# Fitting a helical minibinder to a DUF995 protein

How does a small helical protein grip a surface where greasy side chains lie among charged groups and exposed backbone? It has to cover the hydrocarbon without stranding the polar atoms, which give up their water on binding and need new partners. That was the problem posed by this site on a DUF995 domain-containing protein from Comamonadaceae.

The target sequence: MFTRYAISALLCIAAVPAVSEESAPVQSRVFLSKAEIETTLIGKPIISSNLSTGMVSRWQFYSDGRVDFVNQSGPGKASGKWVLNPDGSMCVTMISRTGCRYWFRNEKDGGIANAQTREPNAPTVAEIRFE

The starting binder, 85 residues long: HLKASEFSKEEHAEIRRELNEYLIKQGLKVLYEIYSRVKPGSPLGKAVLDFISALILGDSFDPIFADMSDEDVIELLNVVQEINA

Folding the sequences together gives this model.
């Protein structure tokens, strides 16, 4: 796979898709407040689909600030901590990193998703459903 | 077994980018397999854990291998090749 020759072959493959075919959709988003996140997400198992990696995972956010992750696409699990900030961002610390997301409903279908910023055209990072 | 001295500066940069893309595509299964084969607490072991954390959180960390030596990146590549052999 990663031999001196395979690296050259991977260059040809890597040139193919990512470029122009997928634009960020214009989305009507209603961002959740801190209180709405608490009532919507805390205590309920969710299934998250990451749109850039394709990873499907199960998350549980506990009221005591703990969070559990279980990969649904293969092996792997981890635990960490979450905090909610007054601006409605949720930050998760797990293993070596902390990552923060803003949660929103898409008005079109009522689905819940998240992005790294509140900008209207920020890429959706993950879409969720409830078990 | 590949050695860092076999590659130019440009090739090392390309290896880092391609390895990053490969590991993101292969996901946690391959990353945990790599972790089982490296010394915990070593620079390589810490970098693999950091990659696992980035992947779980859906984080972008470019380049993820910035603090690794060329020798350690090539060792990671050798481990990947062993897994795929």
């Amino acid at each position: 796979m990663f031999t001196r020759y395979a690296i050259s072959a991977l260059l040809c493959i890597a040139a193919v898709p990512a470029v122009s075919e997928e634009s960020a959709p214009v989305q009507s988003r209603v961002f959740l407040s801190k209180a709405e996140i608490e009532t919507t997400l805390i205590g309920k198992p969710i299934i998250s689909s990451n749109l850039s990696t394709g990873m499907v995972s199960r998350w549980q956010f506990y009221s005591d600030g703990r969070v559990d992750f279980v990969n649904q696409s293969g092996p792997g699990k981890a635990s960490g901590k979450w905090v909610l900030n007054p601006d409605g961002s949720m930050c998760v610390t797990m293993i070596s990193r902390t990552g923060c997301r803003y949660w929103f409903r898409n008005e079109k279908d009522g689905g819940i998703a998240n992005a790294q910023t509140r900008e209207p055209n920020a890429p959706t990072v993950a879409e969720i459903r409830f078990e | 077994h590949l050695k860092a001295s076999e590659f130019s500066k440009e090739e090392h940069a390309e290896i880092r980018r391609e390895l990053n893309e490969y590991l993101i595509k292969q996901g946690l299964k391959v990353l945990y397999e790599i972790y089982s084969r490296v010394k915990p607490g070593s620079p390589l072991g810490k970098a693999v854990l950091d990659f696992i954390s980035a992947l779980i959180l859906g984080d972008s960390f470019d380049p993820i291998f910035a603090d690794m030596s060329d020798e350690d990146v090539i060792e990671l590549l050798n481990v990947v090749q062993e897994i795929n052999a």

All the structures here were computed, so every effect on binding is a prediction and none is a measurement.

At the outset, binder helices 2 and 3 lay against the target's strands and neighboring loops, while helices 1 and 5 met its N-terminal segment. Each candidate carried one substitution in the binder and was compared with the reference, the best design up to that point.

## Helix 3 and the target's strands

The first candidate carried S53N. The serine had hydrogen-bonded to the backbone of target M94, S96 and R97, and packed against I95, S96 and R97. Predicted affinity was far lower. Asparagine still touched M94 and R97, but the hydrogen bonds disappeared, as did the one from binder D50 to target S96. A small hydroxyl probably fitted against this backbone where a longer amide could not.

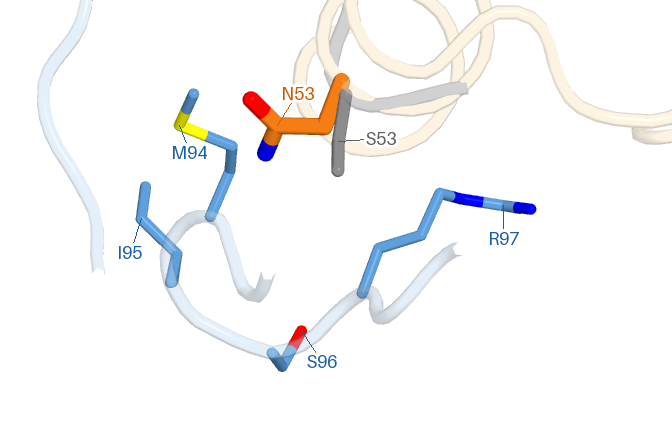
Binder S53N beside target M94, I95, S96 and R97, with the old side chain in gray, the new one in orange and target residues in blue. Only one of the repeated predictions is pictured each time, with dashes for its possible hydrogen bonds; the text counts only contacts that most of the models share.

One turn along came L57F, replacing a leucine that rested on target V92, R97 and T98 and made a backbone hydrogen bond to R101. The candidate ranked about level with the reference. The ring kept V92, R97 and the backbone bond, and exchanged T98 for M94 and G99, while binder G58 lost its own bond to R101. Gains and losses may have cancelled, and leucine stayed.

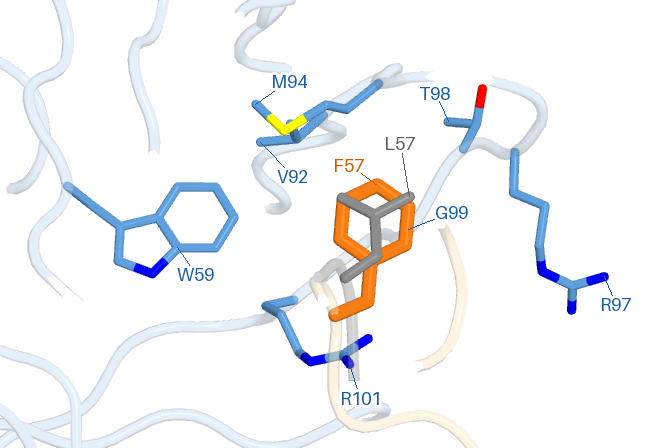
L57F with target W59, V92, M94, R97, T98, G99 and R101.

## Helix 1 and the binder's N-terminus

L19Y changed a helix 1 leucine that had no steady contact with the target. This candidate was expected to be a weaker binder. The tyrosine did reach target L11, so an added contact was no guarantee of a gain. The bulky, polar-tipped ring may have sat awkwardly, though the contacts did not show why.

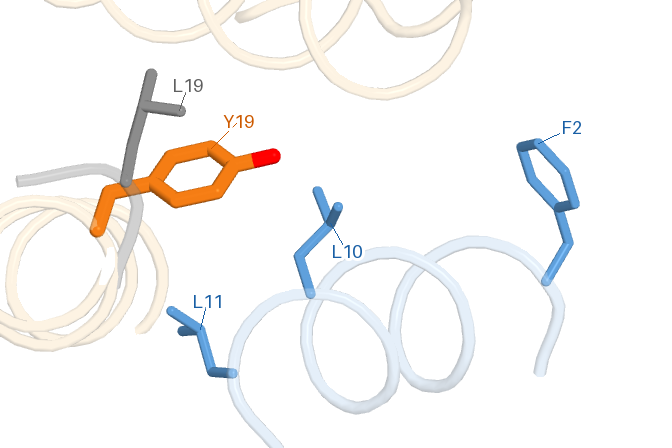
L19Y near target F2, L10 and L11.

H1P replaced the binder's opening histidine, which also had no lasting hold on the target. The modelled interface improved, and this became the reference. Proline made no steady contact either, but binder E14 now met target F2 and binder Y22 met target I7, while binder L28 left target M55. Proline restricts its backbone, so it may have helped indirectly by ordering the chain's end.

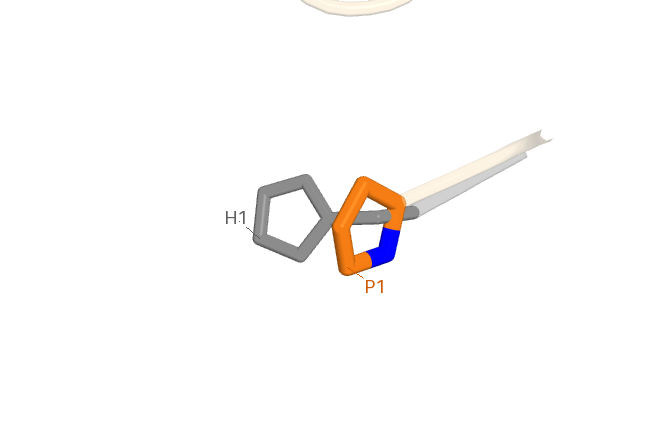
H1P, with the old binder laid onto the new pose and no target residue close enough to draw.

Next, K9E reversed the charge of a helix 1 lysine that formed no persistent target contact. The candidate was predicted to bind more weakly. Glutamate likewise stayed clear of the target, but contacts shifted elsewhere, including loss of the salt bridge from binder D59 to target R101. An extra acid beside binder E10 and E11 might have unsettled the helix, but that is conjecture.

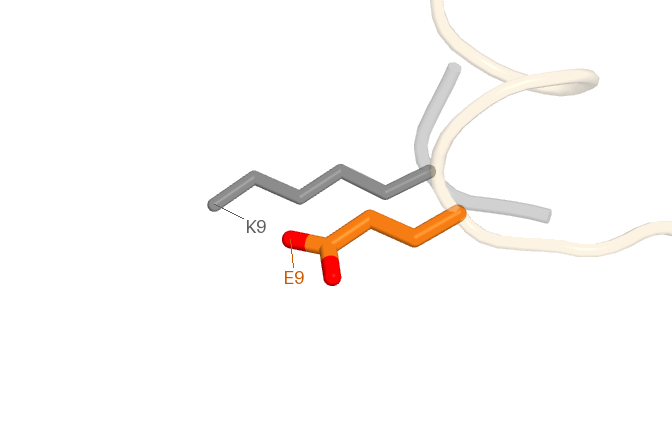
K9E, with no target residue near enough to be shown.

## The hydrophobic side chains of helix 3

I56L swapped one isomer for another where isoleucine had packed against the target's aromatic W59 and F69. The modelled interface deteriorated sharply. Leucine kept F69 and reached A78, M94 and I95, but lost W59, and binder S53 slipped off target I95. Moving the branch one carbon outward apparently spoiled the fit, suggesting that shape mattered here as well as hydrophobicity.

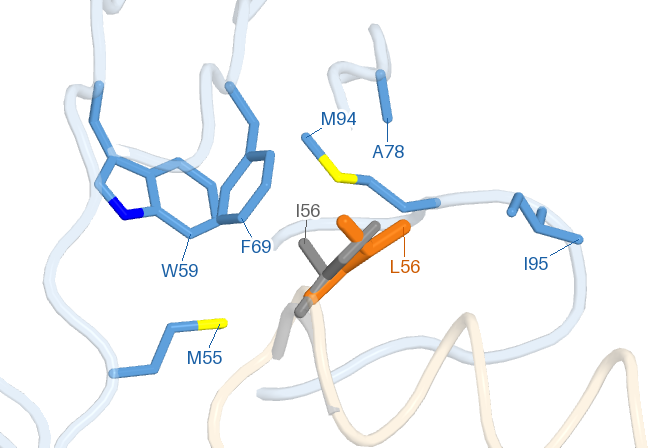
I56L among target M55, W59, F69, A78, M94 and I95.

I52Q put a polar amide in place of an isoleucine that only grazed target I95. Predicted affinity was higher, and the new reference carried both H1P and I52Q. Glutamine hardly touched I95 either, but binder D50 gained a backbone hydrogen bond to target S96. Glutamine suits helices and tolerates water, so it may have helped this rim position settle against the target.

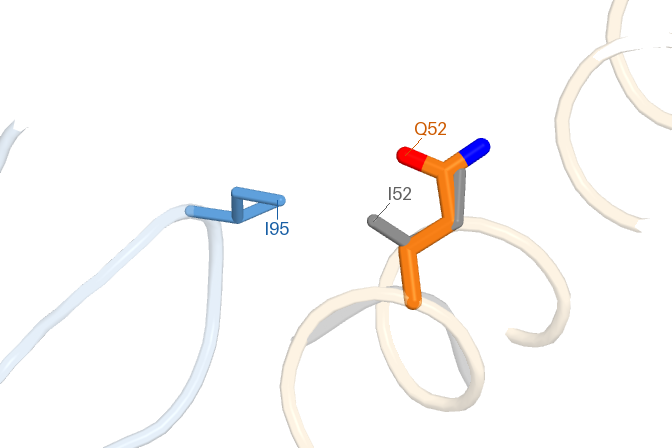
I52Q next to target I95.

L57I returned to the leucine lying on target V92, R97 and T98. Predicted binding was essentially unchanged. Isoleucine lost V92 but retained R97, T98 and the backbone bond to R101, and distant contacts moved from target R4 toward F2. This spot seemed more forgiving of branching than position 56, though the substitution was not kept.

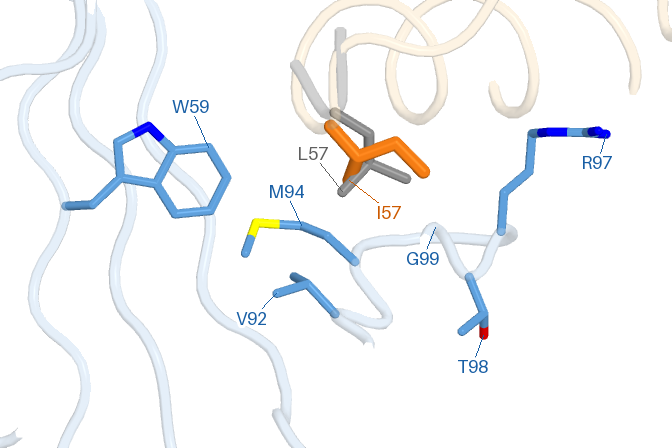
L57I with target W59, V92, M94, R97, T98 and G99.

## Helices 1 and 5 along the target's N-terminal segment

E21Q removed the charge from a helix 1 glutamate with no regular target partner. The candidate ranked much as the reference did. Glutamine lay against target L11, a contact apparently too peripheral to matter.

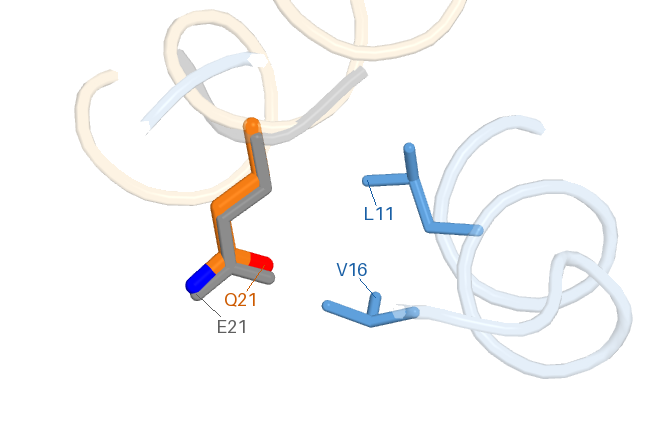
E21Q near target L11 and V16.

In helix 5, Q81E added a charge to a glutamine that packed on target Y5 and hydrogen-bonded to the backbone of A6. Predicted affinity held steady. Glutamate instead met target F2 and the backbone of T3, and binder E11 lost its salt bridge to target R4. The target's segment seemed able to adopt another, comparable arrangement.

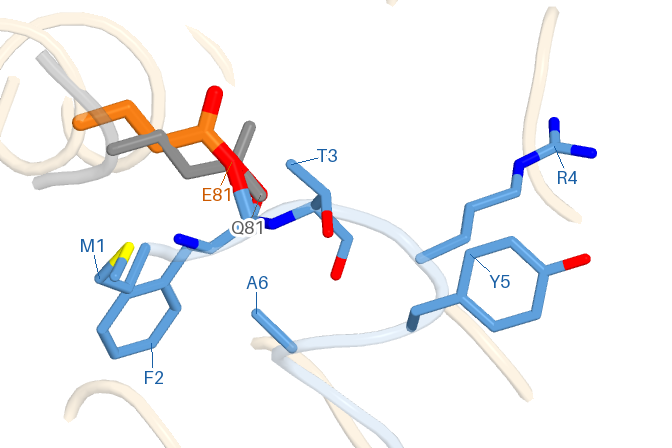
Q81E alongside target M1, F2, T3, R4, Y5 and A6.

K25M made an uncharged, greasy residue of a helix 1 lysine that had no stable contact with the target. The modelled interface was neither better nor worse. Methionine found target C12, but probably buried too little surface to count.

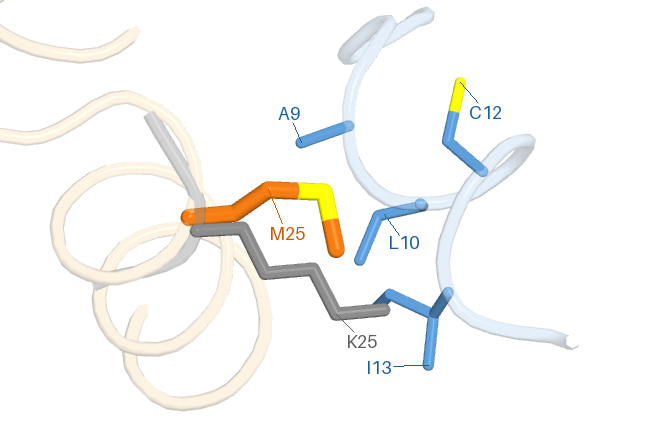
K25M near target A9, L10, C12 and I13.

Q81L took away the amide of the glutamine that contacted target Y5 and A6. The candidate was expected to bind about as well as the reference. Leucine packed on A6 without the hydrogen bond, and binder E6 and F7 let go of target R4. The bond had perhaps been worth little more than one to water.

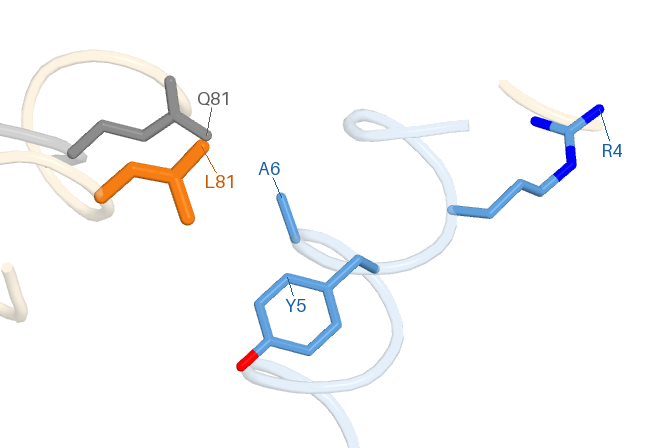
Q81L beside target R4, Y5 and A6.

Q81M tried a flexible, unbranched side chain in place of that same glutamine, again opposite target Y5 and A6. The ranking hardly moved. The pose shifted, methionine made no steady contact, and binder L2, F7 and I15 all parted from target Y5. Position 81 therefore looked dispensable, and its glutamine remained.

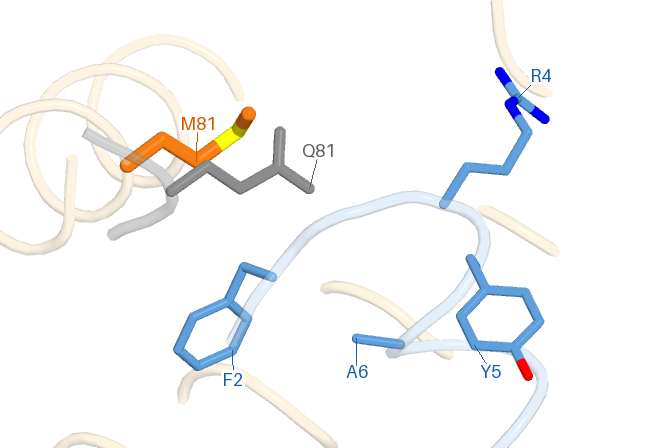
Q81M with target F2, R4, Y5 and A6.

## Position 57 beside the target's R97

L57F was then made in the reference containing H1P and I52Q, where leucine still sat on target V92, R97 and T98. This candidate was predicted to bind far more weakly. The ring kept those partners and added W59, M94 and G99, while binder G58 again lost its backbone bond to target R101.

That loss had also occurred when L57F was neutral, so it could not explain the difference alone. Perhaps the revised binder left less room for a ring. The same substitution had fared very differently in two closely related backgrounds.

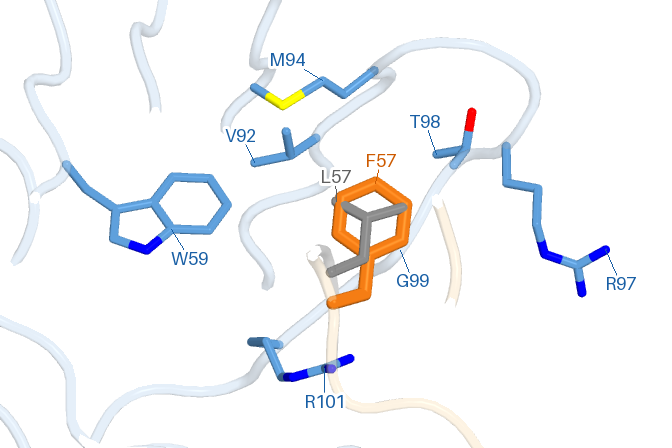
L57F in the binder carrying H1P and I52Q, with target W59, V92, M94, R97, T98, G99 and R101.

## The face of helix 1

E14F placed an aromatic ring where glutamate had only brushed target M1 and F2. Predicted affinity stayed about the same. Phenylalanine packed on target I7, while binder L2 and F7 lost target Y5, suggesting another even trade along this adaptable segment.

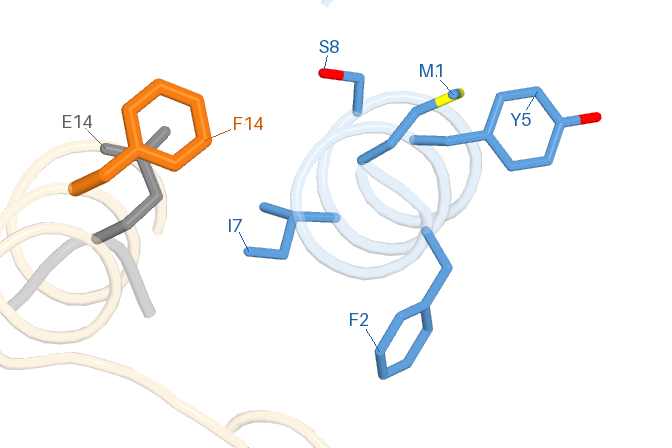
E14F near target M1, F2, Y5, I7 and S8.

L19F enlarged a leucine that, in this reference, rested on target I7. The candidate ranked alongside the reference. The ring had no steady target contact, and binder E6, F7 and E11 released target R4. Neither ring tried here had helped; tyrosine's poorer showing could have reflected its hydroxyl or the earlier background.

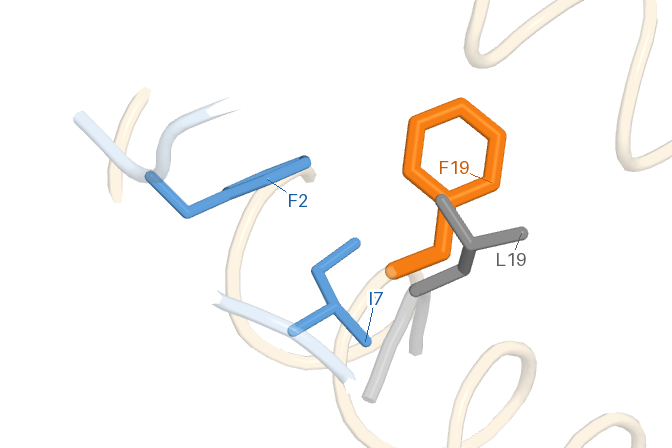
L19F with target F2 and I7.

E14D shortened the glutamate that skimmed target M1 and F2. The modelled interface showed no real change in quality. Aspartate made no steady contact, consistent with a position that contributed little.

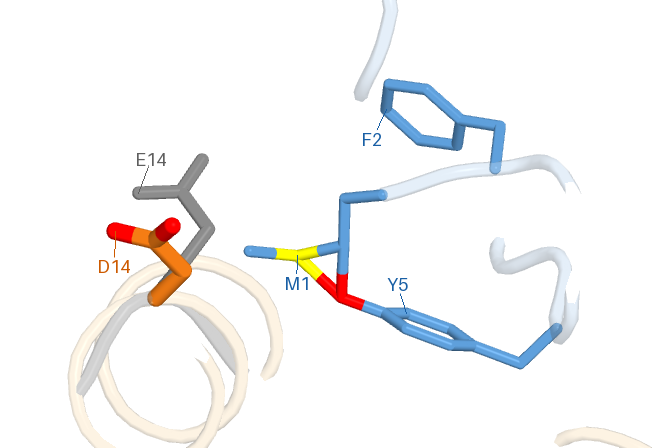
E14D near target M1, F2 and Y5.

## What this target wants

The best design carried just H1P and I52Q. It ranked far higher than the start, and its interface was predicted with confidence.

Its sequence: PLKASEFSKEEHAEIRRELNEYLIKQGLKVLYEIYSRVKPGSPLGKAVLDFQSALILGDSFDPIFADMSDEDVIELLNVVQEINA

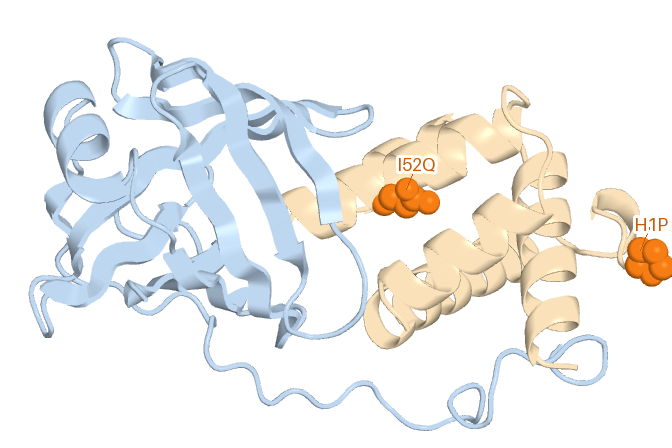
The whole final complex, with the target in pale blue, the binder in pale orange and side chains that differ from the start as orange spheres.

The predictions favored an interface centered on binder helix 3. They favored a small serine at 53 to bond with the target backbone at M94 and R97, a β-branched isoleucine at 56 against target W59 and F69, and a medium aliphatic side chain at 57 over target R97 and T98. Binder L28 on target F69 and N71, D50 at target S96, and the salt bridge from D59 to target R101 supported this core in the model, although none was tested by substitution.

Away from the core, the predictions favored proline at binder position 1 and glutamine at 52, both probably acting indirectly. They argued against asparagine at 53, leucine at 56, tyrosine at 19 and glutamate at 9, and marked phenylalanine at 57 as a risk. New contacts with the target's N-terminal segment brought no predicted gain when introduced directly, so the priority was to preserve the close fit of helix 3.